Side-chain swaps in a minibinder against a CBS domain-containing protein

The binder covers a largely helical surface of its target, a CBS domain-containing protein, where hydrophobic side chains lie among acidic and basic ones. The binder itself has 64 residues and three helices.

Target sequence: MRISDVVKRKGDTVITVRSDASVTDLLDLLAEHRIGAVVVSDDGQSVDGIVSERDIVRHLQKLGADVLGKPVSSIMTSEVATCAPEDELGALEHTMTELRIRHVPVVVDGQLKAIVSIGDVVKHRITDLQAERDQLSAYIQQ

Starting binder: HHYTAEEVLAEIDRQERGALRIFSRQIRSPRYRRILKNLVRSAYALLRALLQENPPNAIWEELQ

Computed backbone of the complex, before any changes:
Amino acid sequence: MRISDVVKRKGDTVITVRSDASVTDLLDLLAEHRIGAVVVSDDGQSVDGIVSERDIVRHLQKLGADVLGKPVSSIMTSEVATCAPEDELGALEHTMTELRIRHVPVVVDGQLKAIVSIGDVVKHRITDLQAERDQLSAYIQQ
Amino acid sequence: HHYTAEEVLAEIDRQERGALRIFSRQIRSPRYRRILKNLVRSAYALLRALLQENPPNAIWEELQ
Repeated sequence: MRISDVVKRKGDTVITVRSDASVTDLLDLLAEHRIGAVVVSDDGQSVDGIVSERDIVRHLQKLGADVLGKPVSSIMTSEVATCAPEDELGALEHTMTELRIRHVPVVVDGQLKAIVSIGDVVKHRITDLQAERDQLSAYIQQ
Repeated sequence: HHYTAEEVLAEIDRQERGALRIFSRQIRSPRYRRILKNLVRSAYALLRALLQENPPNAIWEELQ
């Protein structure tokens, strides 16, 4: 099972935010698209950083409401682990667990193509188990 | 140090309550307050779900 299979199921539309956007702009974007993390990219192709609700909460707890006016670059995680579409899904799951990360950008030739969350991986696994159960049930009913 | 699932759940609850309290005190916009509360509730709900499938110590380190 490849990461490309998960991307196909969730779609490959990637929402990005510029590094100089405000945290309030980021919050509007997260709410609009109902997502928990966004890749920071100034050109829509590079992975300059990643910011999640975890980053937002952590900085709000530390700095208070002043963080809302700050640039996204001031709260983002700059060291970003990435993966390729041909990578094995099991290897990605292992990496997410070992590095304690919940979102991994998918990159081809240095260019951002998608983002995969641990929630996407879990959803994919549940969907596959349901399909296997349905096939078995159909066989038994013959 | 070995944390139990019960200890990790208590820490998840404590962090969630703390974040929600900060929003109530510091964020005057009802709209941004609601957005932030939804983000926090979703984030900690995911951690509770992961705790059911992962060692408690791994989730504890995510909380730090």

All structures and binding changes here come from computation, with nothing measured in a lab. Each variant is built on and compared with the baseline, the best design so far.

What do I27V+R31V, in the binder's first loop and second helix, do?

Result: Predicted affinity falls, and the start remains the baseline. No reliable pose emerges. Valine cannot keep binder Arg31's salt bridge to target Asp28, and may reach target Ala65 and Leu68 less well than binder Ile27.

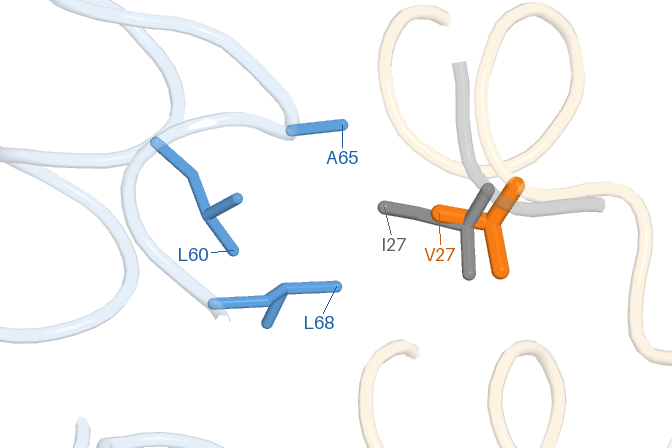
I27V overlaid on the baseline pose near target Leu60, Ala65 and Leu68, with the old side chain gray, the new orange and target residues blue. The close-ups each come from a single predicted structure, whose polar contacts are dashed; only those that persist from model to model count as bonds in the text.

How does the second helix take L39Y+A43I?

Result: The pair lowers predicted affinity and is dropped. Binder Leu39 and Ala43 both rest against target Glu53, so larger replacements may crowd it, though the variant's placement is uncertain.

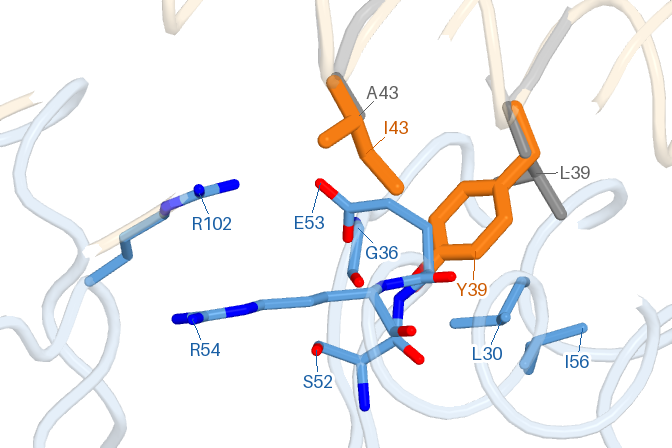
L39Y+A43I overlaid on the baseline pose near target Glu53, Arg54 and Ile56.

What about L39I+S42N in the same helix?

Result: Predicted affinity rises sharply, and both swaps enter the baseline. Binder Ile39 keeps the contact with target Glu53 and adds Ile56. Binder Asn42 hydrogen-bonds to that glutamate, whereas serine had no steady partner. Better hydrophobic fit, the new bond or both could be responsible.

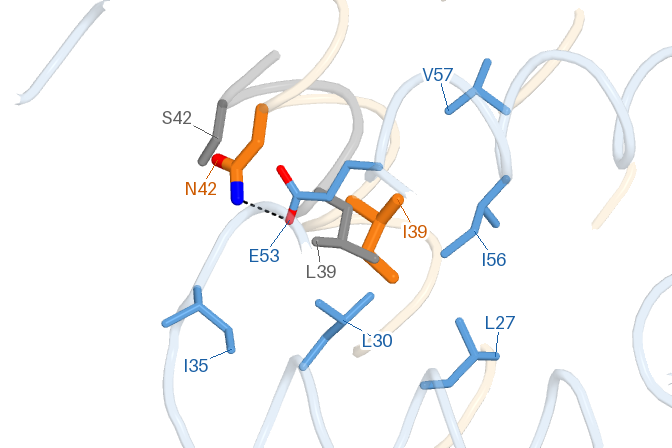
L39I+S42N beside target Glu53, Ile56 and Val57.

What follows from I22L+L50M, in the first and second helices?

Result: Predicted affinity holds about level, and the baseline stays. Binder Leu22 retains target Leu60 but loses Gln61 and Gly64, while binder Met50 lies against target Arg102 as leucine did. Both sites seem to tolerate similar hydrophobic residues.

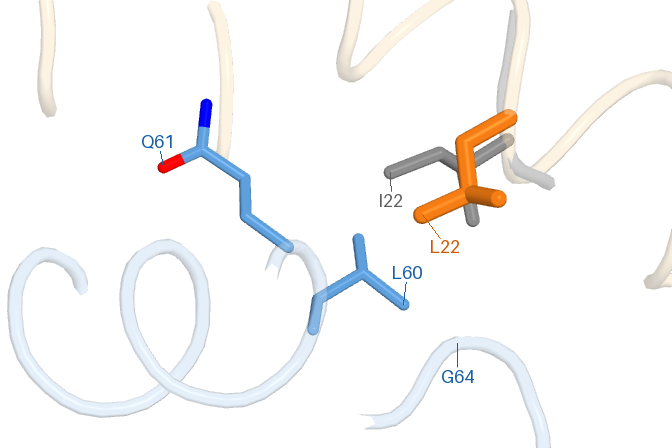
I22L beside target Leu60, Gln61 and Gly64.

How does I12L+L50M, with a different first-helix swap, compare?

Result: There is little predicted change, and neither swap is kept. Binder position 12 has no steady target contact either way. Binder Met50 only grazes target Arg102, and binder Glu61 loses its salt bridge to target Arg100 at no evident cost.

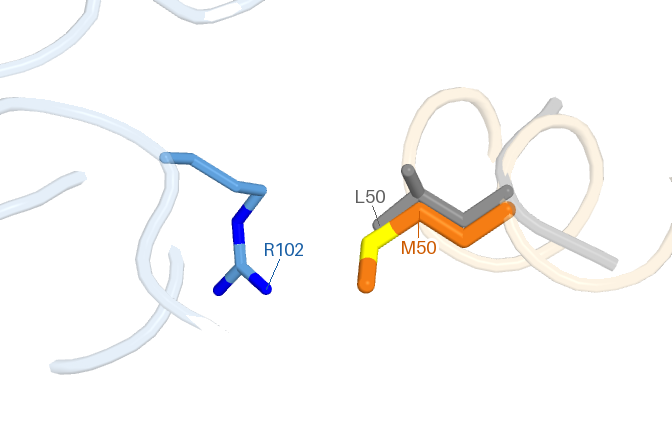
L50M beside target Arg102.

What happens with I27L+N42E?

Result: Predicted affinity falls steeply, with no dependable pose, and the baseline stands. Binder Glu42 replaces a hydrogen-bond donor with a negative charge, which probably repels target Glu53. The loop swap may also disturb binder Ile27's fit against target Leu68.

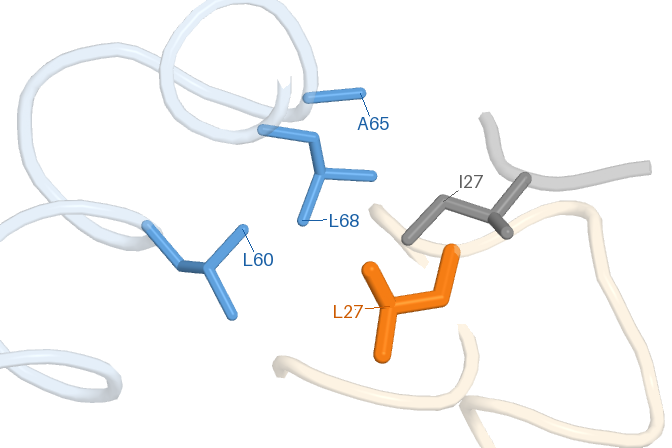
I27L near target Leu60, Ala65 and Leu68.

What does the combination I12M+I22L+L50M give?

Result: Predicted affinity is essentially unchanged, so none is carried forward. Binder Met12 finds no steady partner, binder Leu22 touches target Leu60 and Gly64, and binder Met50 shifts to target Arg100. The contacts appear to rearrange without net benefit.

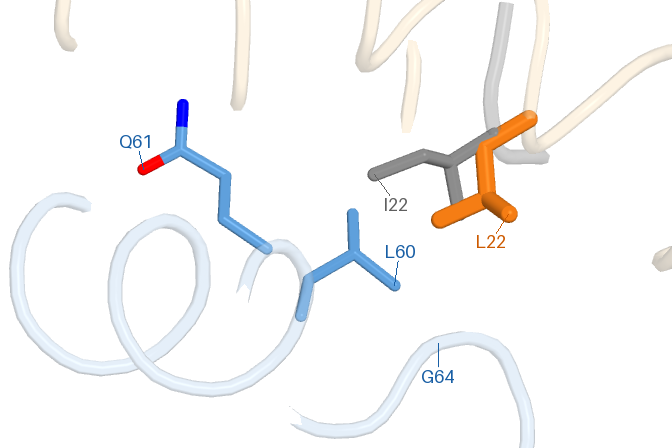
I22L beside target Leu60, Gln61 and Gly64.

How do L50F+L63A, in the second and third helices, fare?

Result: They bring a large fall in predicted affinity, leave the pose unresolved and are discarded. A rigid ring may fit poorly where binder Leu50 meets target Arg102. Binder Leu63 only brushes target Arg54, but might support the binder's own fold.

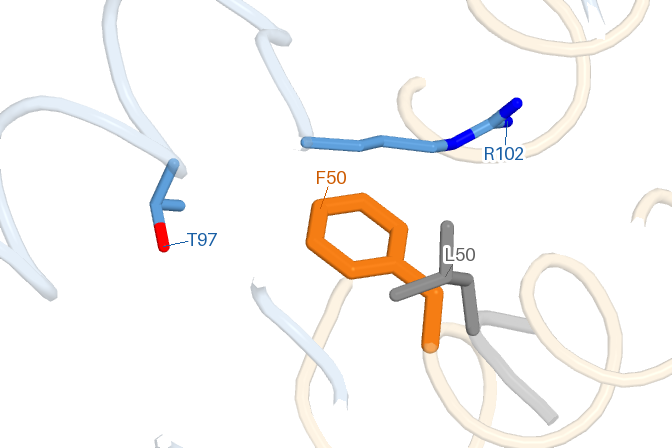
L50F near target Thr97 and Arg102.

What is the effect of Y32E+N42H in the second helix?

Result: Predicted affinity falls far below the baseline, and the placement is uncertain. Binder Tyr32 lies against target Thr24 and Leu27 and hydrogen-bonds to Asp28, which a glutamate would probably repel. The bulkier histidine may not reproduce binder Asn42's bond to target Glu53.

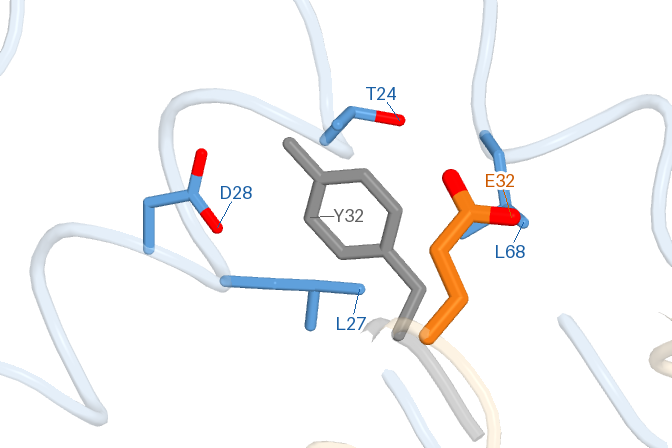
Y32E near target Thr24, Leu27 and Asp28.

Where does I22L+N42D rank?

Result: Predicted affinity falls heavily, and the baseline remains. Binder Asp42 is about the size of asparagine, but sets a negative charge beside target Glu53 in place of the hydrogen bond. Binder Leu22 keeps only target Gln61. Since I22L was tolerated in other combinations, charge repulsion is the likelier cause.

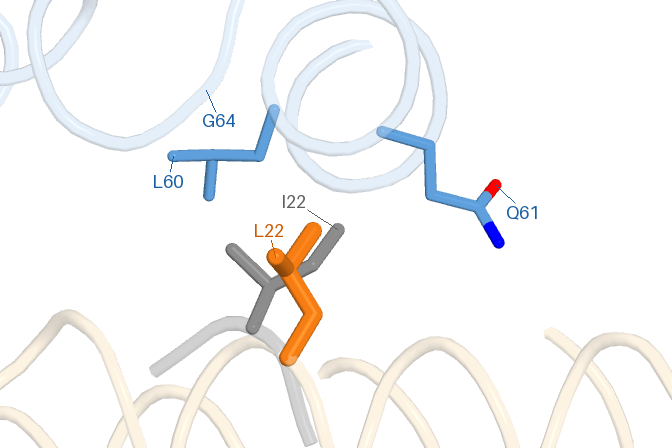
I22L beside target Leu60, Gln61 and Gly64.

And I22V+L36R+N42D?

Result: A steep fall in predicted affinity rules this variant out, and it has no trustworthy pose. Besides the likely repulsion at binder position 42, arginine brings a charge to where binder Leu36, in the second helix, meets hydrophobic target Leu27. The shorter binder Val22 may also lose reach toward target Leu60.

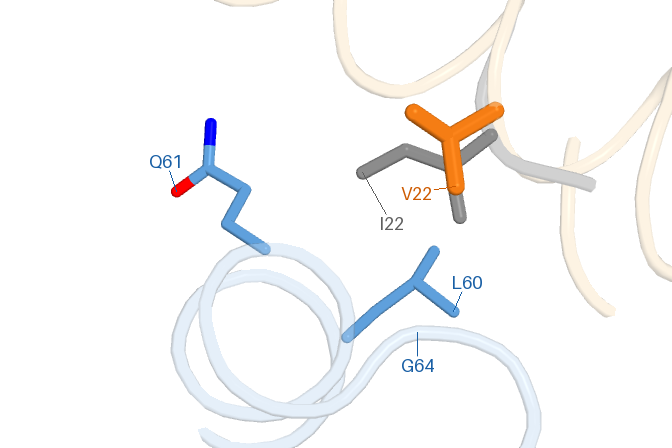
I22V overlaid on the baseline pose near target Leu60, Gln61 and Gly64.

How does the binder respond to I39H+A43N?

Result: Predicted affinity falls sharply, and neither swap stays. Binder Ile39 rests on target Glu53 and Ile56, while binder Ala43 lightly touches target Glu53, Arg54 and Val57. Polar replacements may spoil this close fit, though the pose is too uncertain to tell.

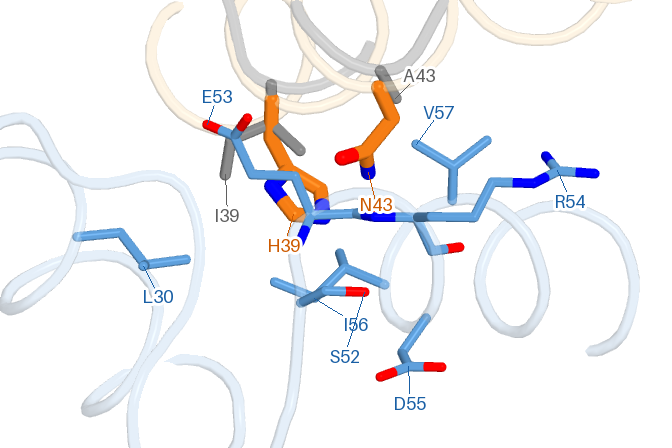
I39H+A43N overlaid on the baseline pose near target Glu53, Arg54, Ile56 and Val57.

What comes of Q15S+N54T+E62Y, in the first helix, second loop and third helix?

Result: Predicted affinity falls, leaving the baseline in place. Binder Ser15 hydrogen-bonds to target Gln61, and binder Thr54 has no steady partner. Binder Tyr62 lies against target Arg54, Arg100 and Arg102 and hydrogen-bonds to the last, but gives up glutamate's salt bridges to target Arg58 and Arg102. Charge pairing may matter more than added contact on this basic patch.

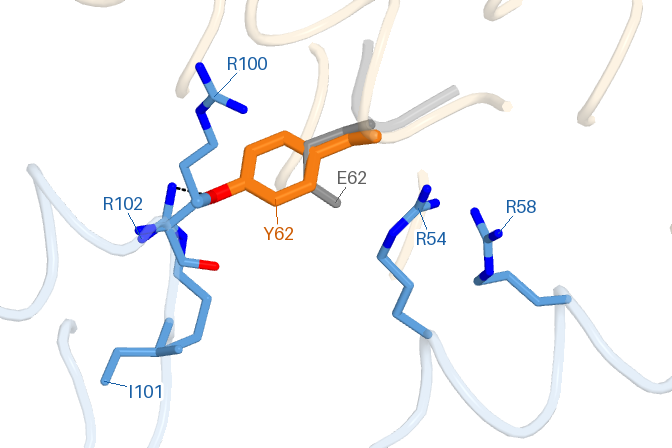
E62Y beside target Arg54, Arg58, Arg100 and Arg102.

What do I35N+I39Q do in the second helix?

Result: They lower predicted affinity greatly and are set aside, with no settled pose. Binder Ile35 covers target Leu27 and Ala31, and binder Ile39 reaches target Ile56. Amides probably suit this nonpolar surface poorly, since burying them leaves hydrogen-bonding groups unsatisfied.

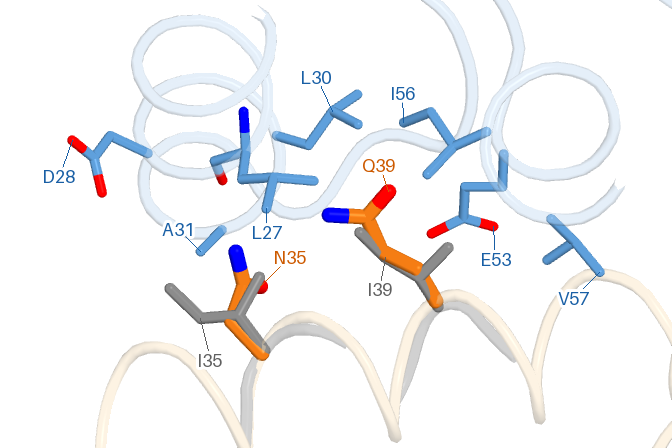
I35N+I39Q overlaid on the baseline pose near target Leu27, Ala31, Glu53 and Ile56.

What do Y32L+L36I do in that helix?

Result: Predicted affinity rises, and both join the baseline. Binder Leu32 gives up the hydrogen bond to target Asp28 and only skims Thr24 and Leu68. Binder Ile36 keeps target Leu27 and adds Leu60. Hydrophobic repacking may outweigh the lost bond, but neighbouring contacts shift too, and neither swap is tested alone.

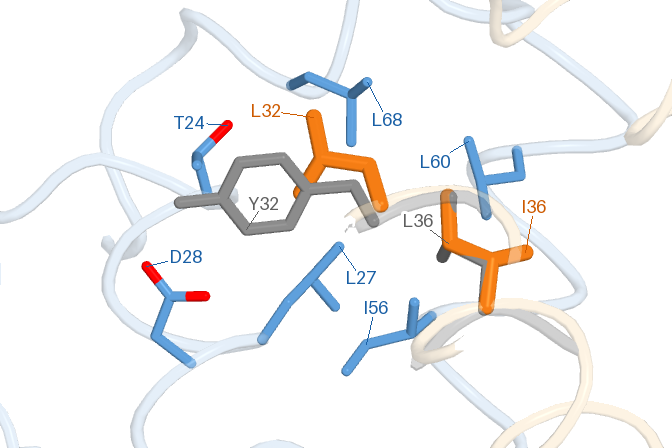
Y32L+L36I beside target Thr24, Leu27, Asp28, Leu60 and Leu68.

How does V40L+L63Q, in the second and third helices, turn out?

Result: There is a large fall in predicted affinity, without a reliable pose, and the baseline holds. Leucine may be too long where binder Val40 meets target Val57. As with L63A, losing binder Leu63 might instead unsettle the fold, since its faint contact with target Arg54 explains little.

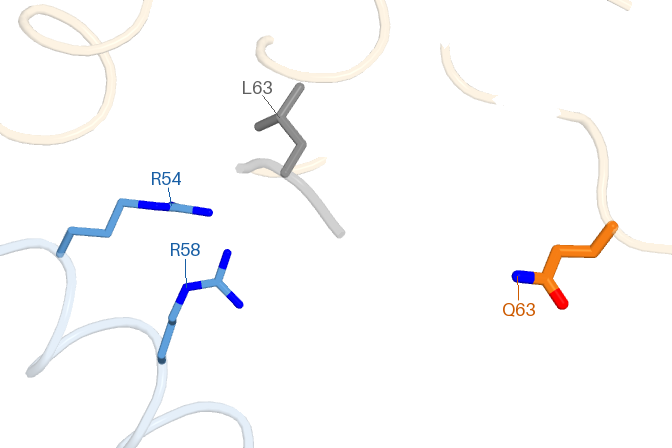
L63Q overlaid on the baseline pose near target Arg54 and Arg58.

What about F23V+L46D+L50M, in the first and second helices?

Result: Predicted affinity rises, and all three are kept. Binder Asp46 stays against target Arg102 and adds a salt bridge, while binder Met50 touches target Arg100 and Arg102. Binder Val23 merely grazes target Leu60, where phenylalanine covered Val57, Leu60 and Gln61. The new charge pair is a plausible cause, though no variant isolates it.

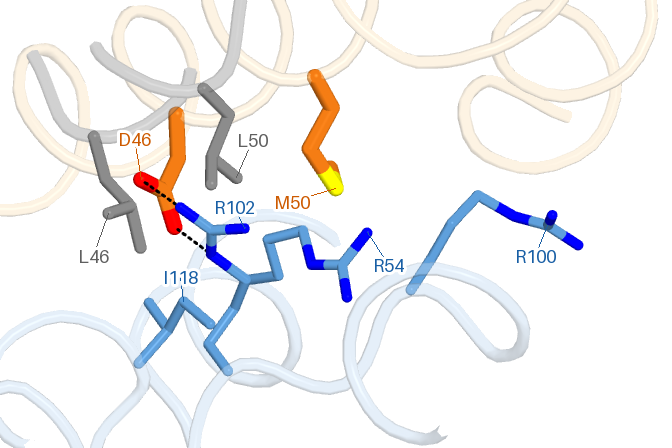
L46D+L50M beside target Arg54, Arg100, Arg102 and Ile118.

The best design overall carries F23V+Y32L+L36I+L39I+S42N+L46D+L50M. Its predicted affinity is far above the start's, and its interface is modelled with confidence.

Final binder: HHYTAEEVLAEIDRQERGALRIVSRQIRSPRLRRIIKNIVRNAYADLRAMLQENPPNAIWEELQ

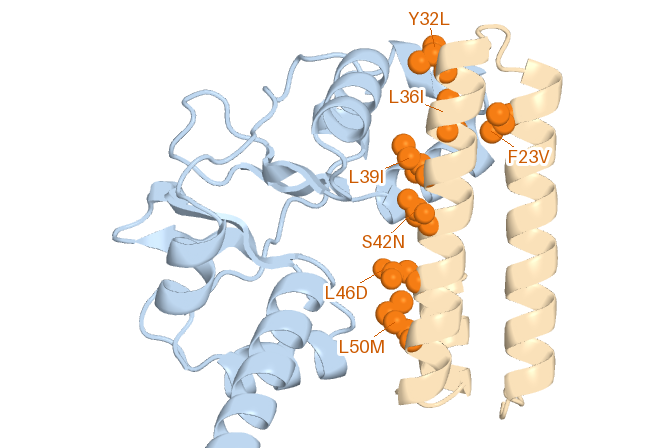
The final complex, with the target pale blue, the binder pale orange and side chains that differ from the start as orange spheres.

The predictions favor a binder whose second helix carries most of the interface. Aliphatic residues suit binder positions 32, 35, 36, 39 and 40, which cover target Thr24, Leu27, Ala31, Ile56 and Val57, while binder Ile22 and Ile27 extend the coverage to target Leu60 and Leu68. Beside target Glu53, they favor a neutral hydrogen-bond donor at binder position 42 and a small residue at 43. Complementary charges flank this core, with binder Arg31 facing target Asp28, binder Asp46 facing target Arg102, and binder Glu62 facing target Arg58 and Arg100.

The clearest thing to avoid is an acid at binder position 42. With less certainty, because the swaps come in groups, the predictions also disfavor polar residues at binder positions 35, 36 and 39, extra bulk at 39, 40 and 43, a ring at 50, and the loss of binder Glu62 or Leu63.